# Nanobody mutations against a MerR family regulator

The target was a MerR family transcriptional regulator from Actinomycetes, possibly a single domain of it.

Target sequence: MPDAANFDDVDYPTYTTGQVARMLTVQQAFLRSLDAADIITPQRSPGGHRRYSRRQVTLIVRLREQLDEGHTLAAAVRITDLQDQLEQAHTEISRLRNQPRQ

Starting nanobody, numbered sequentially rather than by an antibody scheme: QVQLVESGGALVQPGGSLRLSCAASGFTSKILIVRWYRQAPGKEREWVAGMYVRSGKTSYEDSVKGRFTISRDDARNTVYLQMNSLKPEDTAVYYCNVISRYDYWGQGTQVTVSS

The two are predicted to dock like this:
């Protein structure tokens, strides 16, 4: 059995460029352009082949959703970042509201 | 709390059919893509099928194309995998996967195809 700890690590480099392209129905050239722009930079195998993590695949899906809504790539990157900041803020608000009063 | 619960795994004969279900609950962010993966003993977990929620566009691994169909019931927030013409090579634990802000995984359901 392959090591289950590698799968549980969301940052473990798992998927080839071809696998991601197939799973997400995107062009390999699109994936390479994200790498070239330093937006999503996968690790490289010893043979030099790109290996994407589960976290990176999730971000590609989120970026594509924004692109499909008609945003530029630059706007998609900013929107996903703002979504993350908003979620962090909501989580912090919930944490503060559940603190015992002193 | 996000939960994905798969069901429907069973022992079936080659050529048989089986329908897997994945009940999704507790999501606070928009679900973007739903997927099925499988893992046979001693092998890496592999992607089987996916569906974009907004467009309904589906995709399949070549070895299952034409035999498996992914679908979704939006009202029940449930994902299905219809598996027809099952082969011994389809024997695996099948996992439901959902991507929203994060990727989420179910616990898996065992499918065994044996004569």
């Amino acid at each position: 059995m392959p090591d289950a700890a590698n799968f549980d690590d969301v940052d473990y480099p798992t998927y080839t460029t071809g696998q991601v392209a197939r799973m997400l129905t995107v062009q390999q050239a699109f994936l390479r352009s994200l790498d070239a722009a330093d937006i999503i930079t996968p690790q490289r195998s010893p043979g030099g082949h790109r290996r994407y993590s589960r976290r990176q695949v999730t971000l590609i899906v989120r970026l594509r959703e924004q692109l499909d809504e008609g945003h530029t790539l630059a706007a998609a990157v900013r929107i996903t970042d703002l979504q993350d900041q908003l979620e962090q803020a909501h989580t912090e608000i919930s944490r503060l509201r559940n603190q015992p009063r002193q | 709390q996000v939960q994905l619960v798969e069901s429907g795994g069973a022992l079936v004969q080659p050529g048989g059919s089986l329908r897997l279900s994945c009940a999704a609950s507790g999501f606070t962010s928009k679900i973007l893509i739903v997927r099925w993966y499988r893992q046979a003993p001693g092998k890496e977990r592999e992607w089987v099928a996916g569906m974009y929620v907004r467009s309904g566009k589906t995709s399949y691994e070549d070895s299952v194309k034409g035999r498996f169909t992914i679908s979704r019931d939006d009202a029940r927030n449930t994902v299905y995998l219809q598996m027809n013409s099952l082969k011994p090579e389809d024997t695996a634990v099948y996992y439901c996967n959902v991507i929203s802000r994060y990727d989420y995984w179910g616990q898996g359901t065992q499918v065994t195809v044996s004569s």

All structures and outcomes here were computed, not measured, with each effect taken from a comparison of predicted interfaces.

## CDR2 and target residues 22–25 and 64–69

The first round changed binder Tyr52 to Phe, and computed binding went down. Tyrosine had hydrogen-bonded to the target's Leu24 backbone and Arg64. Phenylalanine still lay against both residues but made neither bond, which probably explained the drop, although binder Arg101 gained a hydrogen bond to the target's Gln83 backbone.

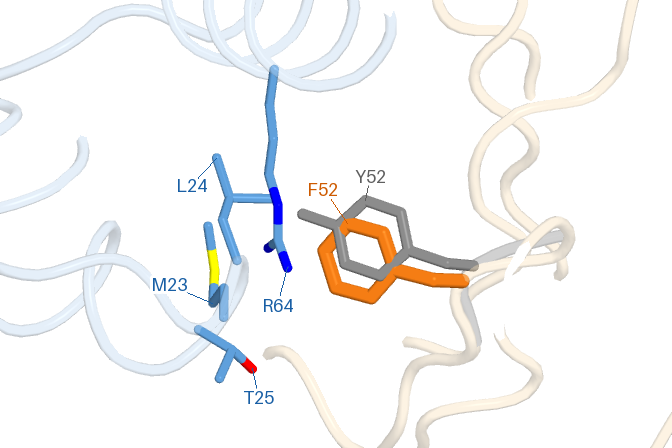
Tyr52 to Phe near target Met23, Leu24, Thr25 and Arg64, with the old side chain gray, the new one orange and target residues blue. In every panel, a dashed line is a polar contact in that particular model; the text counts only contacts that most of the models share.

Binder Lys57 to Ser ranked better and became the template, the design on which further mutations were made. Lysine had touched target Thr25 but also held its positive charge close to target Arg64. Serine made no steady contact, so relief of repulsion seemed to outweigh the lost packing.

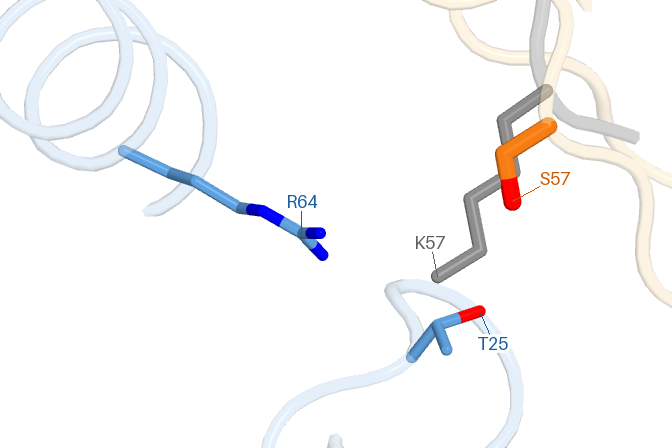
Lys57 to Ser, with target Thr25 and Arg64.

Binder Arg54 to Asn, paired with Ser59 to Asp, ranked far worse. Arg54 had formed salt bridges with target Glu65 and Glu69, while Ser59 had only grazed target Arg22, Met23 and Thr25. The variant could not be placed reliably. Removing a positive charge and adding a negative one may have suited this partly acidic surface poorly, but the effects could not be separated.

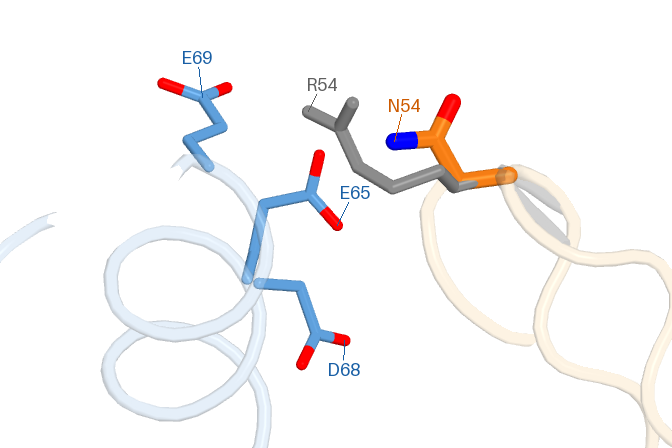
Arg54 to Asn near target Glu65, Asp68 and Glu69, with the variant laid onto the template's pose.

## CDR3 at the Thr58–Arg62 helix

With binder Ser100 to Trp, computed binding fell steeply. Serine had sat at the margin of target Thr58 and Arg62, and the tryptophan variant had no dependable binding mode. The sparse contacts did not explain so large an effect.

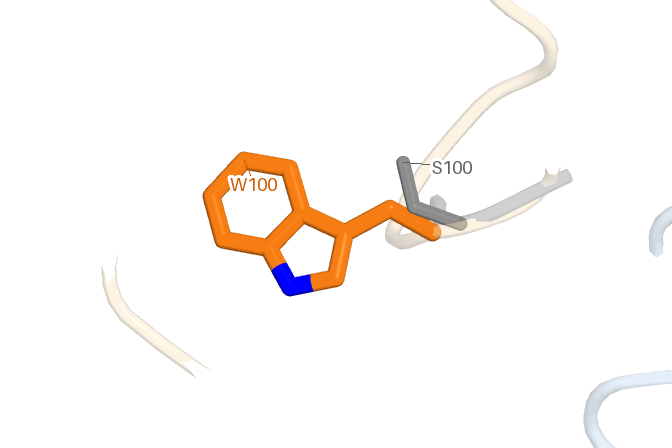
Ser100 to Trp, with no target residue close enough to draw.

Binder Ser100 to Arg also ranked far worse. Like serine, arginine only brushed target Thr58 and Arg62. Elsewhere, binder Lys30 lost its salt bridge to target Glu69, and binder Trp47 came away from target Arg22, suggesting a disturbance that spread beyond the loop.

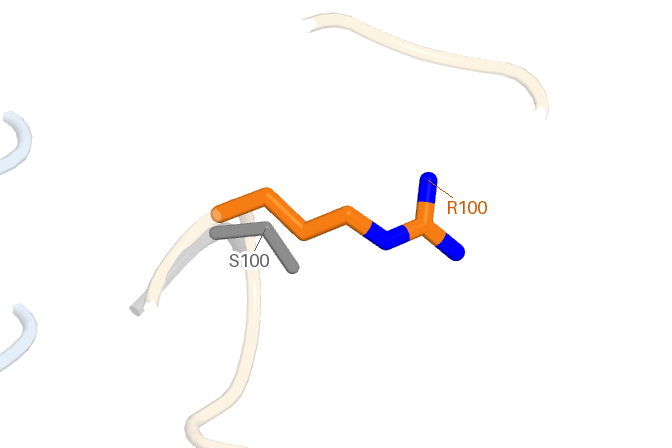
Ser100 to Arg, with no target residue within drawing range.

Changing binder Ile99 to Met sent computed binding sharply down. Isoleucine had rested on target Thr58 and Val61, whereas methionine met target Met23 and Leu24 in a different overall pose. The compact, branched side chain may have been needed to seat the loop on the helix.

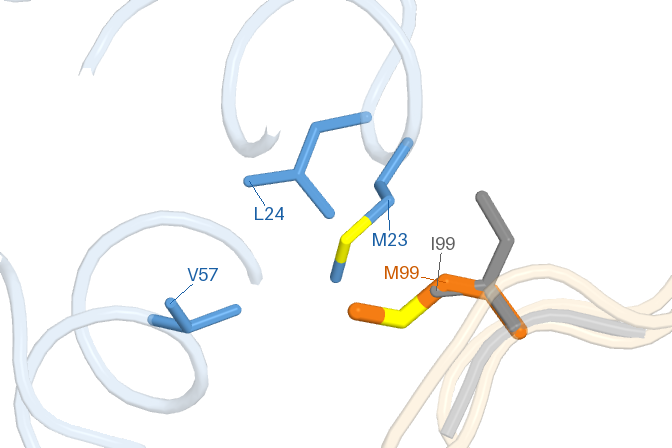
Ile99 to Met near target Met23, Leu24 and Val57, with the old binder laid onto the new pose.

## Around target Leu24, Val61 and Arg62

Binder Tyr52 to Leu ranked far worse, and the complex became uncertain. Leucine offered neither the hydroxyl that had bonded to target Leu24 and Arg64 nor the ring that had lain against them. Since phenylalanine had cost less on the starting design, the ring probably mattered in its own right.

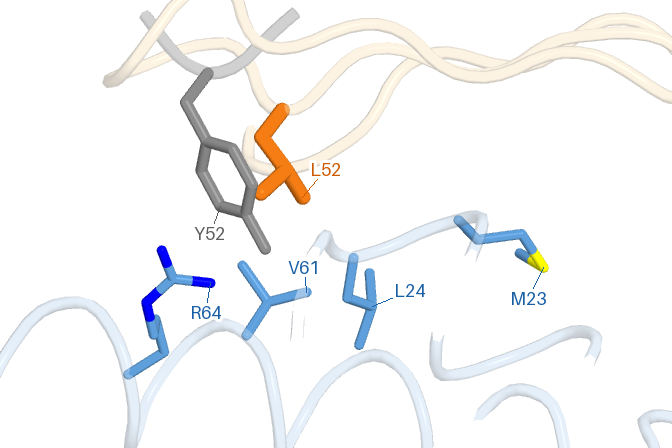
Tyr52 to Leu, with target Met23, Leu24, Val61 and Arg64.

Computed binding dropped heavily for binder Ile99 to Trp. Isoleucine's fit against target Thr58 and Val61 gave way to an unreliable placement of the whole binder. As with methionine, hydrophobicity alone appeared insufficient without the shape to match.

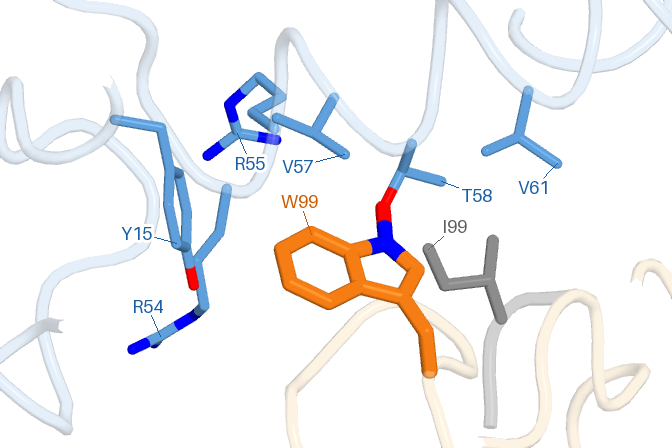
Ile99 to Trp among target Tyr15, Arg54, Arg55, Val57, Thr58 and Val61.

The round with binder Ser100 to Pro ranked far worse too, yielding no trustworthy complex. Serine had hardly reached target Thr58 and Arg62, yet bulky, charged and rigid replacements had all been costly. Its role was perhaps to let CDR3 adopt the shape that positioned neighboring Ile99.

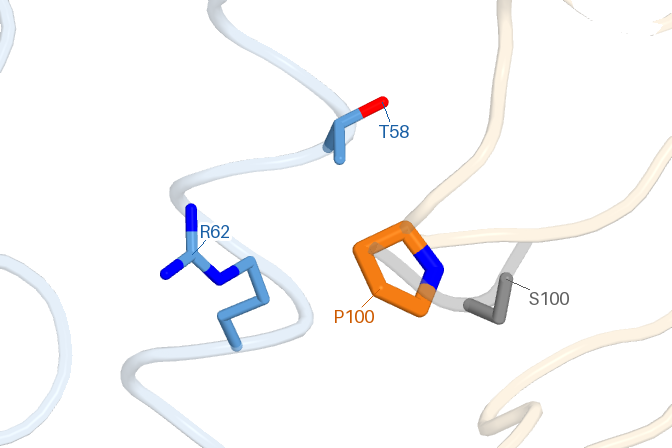
Ser100 to Pro beside target Thr58 and Arg62.

In CDR1, binder Ile33 to Arg brought a large fall in computed binding. Isoleucine had made a nonpolar contact with target Val61, and with arginine the prediction found no convincing arrangement. Burying a charge against this hydrophobic spot was a likely cause.

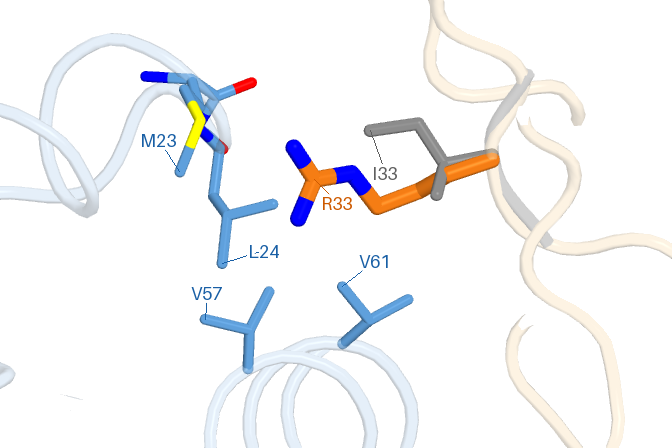
Ile33 to Arg near target Met23, Leu24, Val57 and Val61, with the variant laid onto the template's pose.

Binder Tyr52 to Phe, now made on the Ser57 template, again ranked worse. The ring stayed against target Leu24 and Arg64 while the hydrogen bonds to both disappeared, reinforcing the case for the hydroxyl.

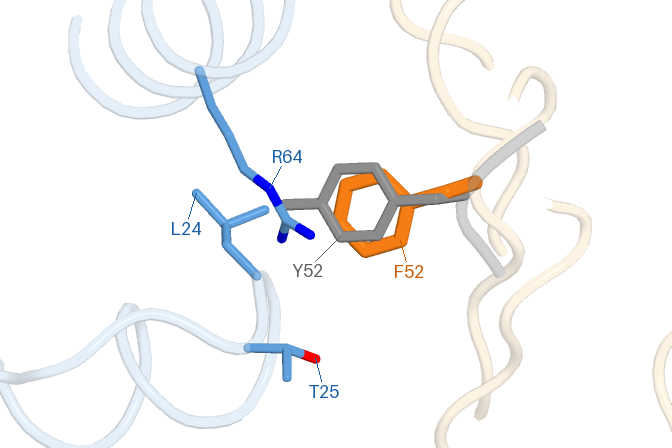
Tyr52 to Phe, with target Leu24, Thr25 and Arg64.

For binder Arg101 to Pro, computed binding was essentially unchanged, and the template stayed. Arginine had touched target Glu87 but sat near the like-charged target Arg62; proline nestled against Arg62 instead. Binder Tyr37 and Arg54 gained contact with target Phe7 and Asp68, respectively, and binder Ser59 bonded to the target's Met23 backbone. Arginine thus seemed dispensable, its benefits perhaps offset by repulsion.

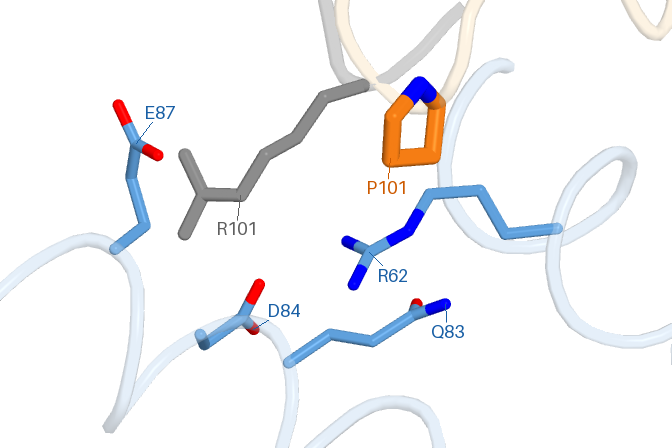
Arg101 to Pro, with target Arg62, Gln83, Asp84 and Glu87.

Binder Arg35 to Tyr together with Tyr52 to Phe ranked level with the template and was not kept. In CDR1, Arg35 had skimmed target Met23, Leu24 and Val57, whereas Tyr35 leaned on Met23 and hydrogen-bonded to its backbone. Phe52 lost the hydroxyl's bonds as before. Binder Tyr37 gained a hydrogen bond to target Tyr15, while binder Glu44 came near the like-charged target Asp3. Because Phe52 alone had ranked worse on this template, Tyr35 apparently compensated.

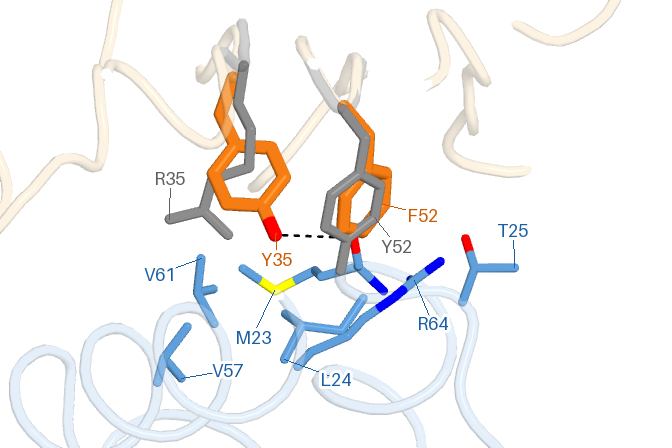
Tyr52 to Phe and Arg35 to Tyr, with target Met23, Leu24, Thr25, Val57, Val61 and Arg64.

Shortening binder Ile33 to Val lowered computed binding. Both side chains touched target Val61, so the contacts showed no clear difference, though valine, one carbon smaller, may have filled the space less well.

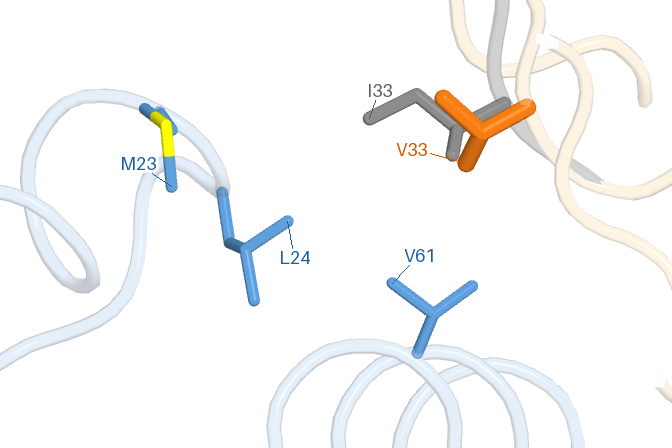
Ile33 to Val near target Met23, Leu24 and Val61.

## CDR3 and target Arg54

Computed binding went up with binder Asp103 to Glu, which joined Ser57 in the template. Both acids lay against target Arg54 and formed a salt bridge with it. Binder Arg101 gained hydrogen bonds to the backbone of target Gln83 and Asp84, while binder Trp47 lost touch with target Arg22. The longer side chain may have preserved the bridge while letting CDR3 settle more favorably.

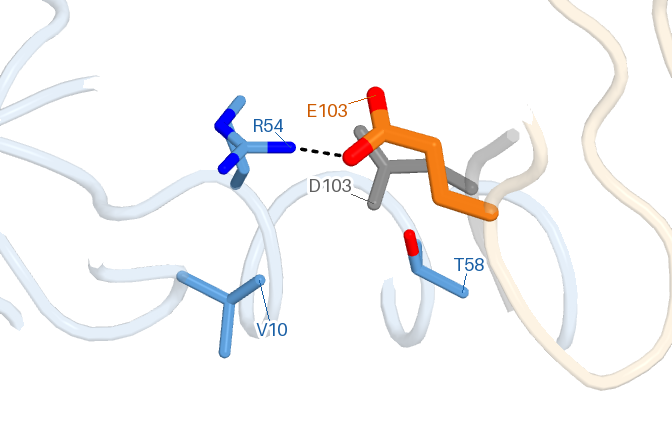
Asp103 to Glu, with target Val10, Arg54 and Thr58.

## The loops along target residues 58–69 and 83–87

Binder Leu32 to Met, in CDR1, ranked worse. Both residues contacted target Val61, Arg62 and Glu65, leaving the loss unexplained by contacts. Methionine's greater flexibility may have made it costlier to hold in place.

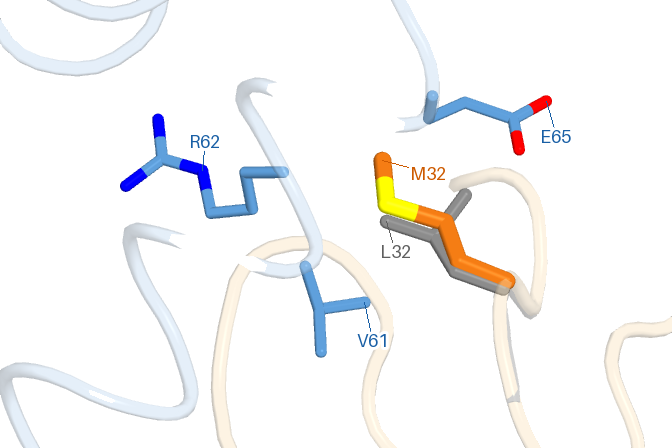
Leu32 to Met against target Val61, Arg62 and Glu65.

Combining binder Arg54 to Lys with Tyr102 to Ser left computed binding about where it was, and neither mutation was retained. Lys54 only just reached target Glu65 and Glu69, where arginine had made salt bridges. Ser102 kept tyrosine's faint contact with target Thr58 but not the one with Glu87. Binder Arg101 lost its packing against target Asp84 and its backbone hydrogen bonds to Gln83 and Asp84, while binder Trp47 regained target Arg22. These salt bridges and hydrogen bonds therefore looked nonessential, at least in this combination.

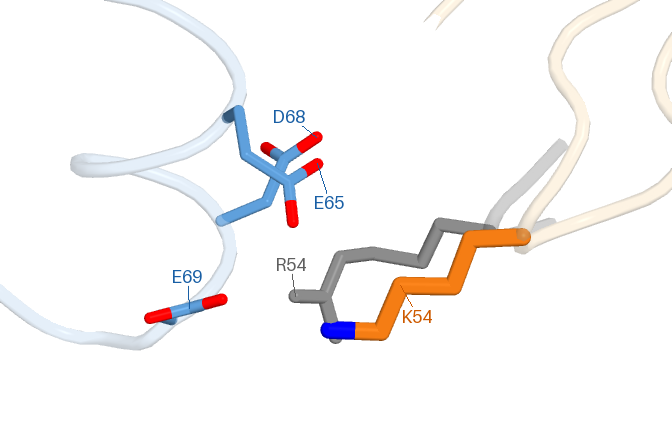
Arg54 to Lys near target Glu65, Asp68 and Glu69.

Binder Ile33 to Lys with Ser59 to Leu ranked far worse, and no reliable complex emerged. Ile33 had covered target Val61, and Ser59 had hydrogen-bonded to the target's Met23 backbone. A charge at position 33 recalled the arginine result, but leucine also removed a hydroxyl, so either mutation could have been responsible.

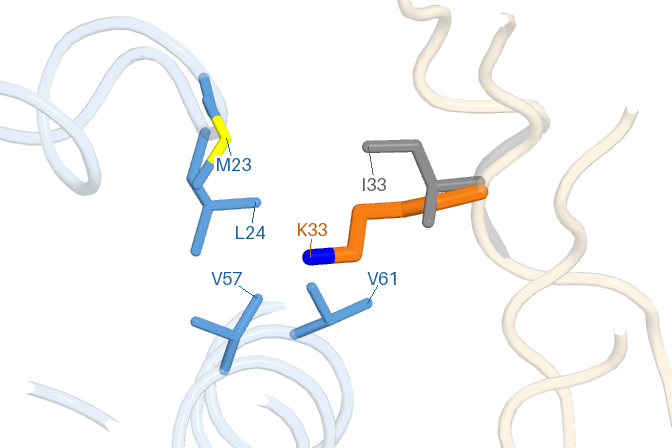
Ile33 to Lys near target Met23, Leu24, Val57 and Val61, with the variant laid onto the template's pose.

Binder Ile33 to Met with Arg101 to Leu raised computed binding, and both entered the template. Methionine kept isoleucine's contact with target Val61 and also reached target Leu24. Leucine gave up arginine's salt bridge to target Asp84 and its backbone hydrogen bonds to Gln83 and Asp84, but shed the charge near target Arg62. It still touched target Glu87, which binder Tyr102 now lay against too. Fuller hydrophobic packing and reduced repulsion were both plausible reasons, though neither mutation was tested alone.

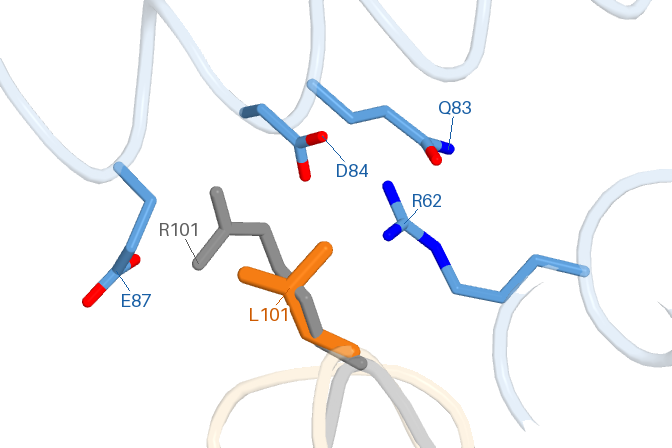
Arg101 to Leu, with target Arg62, Gln83, Asp84 and Glu87.

## The interface as a whole

The best design carried Ile33 to Met, Lys57 to Ser, Arg101 to Leu and Asp103 to Glu. It ranked far better than the start, with a confidently predicted interface.

Its sequence: QVQLVESGGALVQPGGSLRLSCAASGFTSKILMVRWYRQAPGKEREWVAGMYVRSGSTSYEDSVKGRFTISRDDARNTVYLQMNSLKPEDTAVYYCNVISLYEYWGQGTQVTVSS

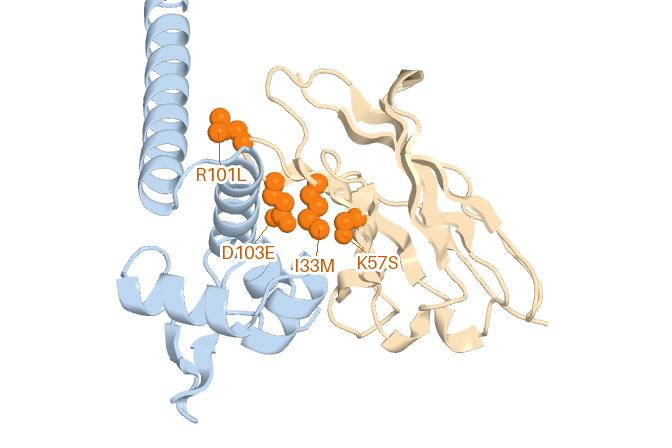
The whole final complex, with the target pale blue, the binder pale orange and side chains that differ from the start as orange spheres.

The predictions favored a closely fitted nonpolar core around target Leu24, Thr58 and Val61: leucine at binder position 32, isoleucine at 99, and a hydrophobic residue larger than valine at 33. Beside this core they favored Tyr52, with both its ring and its hydroxyl engaging target Leu24 and Arg64, and serine at 100 despite its scant contact.

Around the edge, they preferred glutamate at binder position 103 opposite target Arg54, and tolerated uncharged residues at 101. The best design also kept binder Lys30 paired with target Glu65 and Glu69, Ser59 bonded to the target's Met23 backbone, and framework Arg45, Trp47 and Trp105 against target Phe7, Met23 and Arg54, though none of these was tested singly.

The features to avoid, according to the predictions, were positive charge at binder position 33 or close to target Arg64, loss of the Tyr52 hydroxyl, larger side chains at 99, and bulk or proline at 100.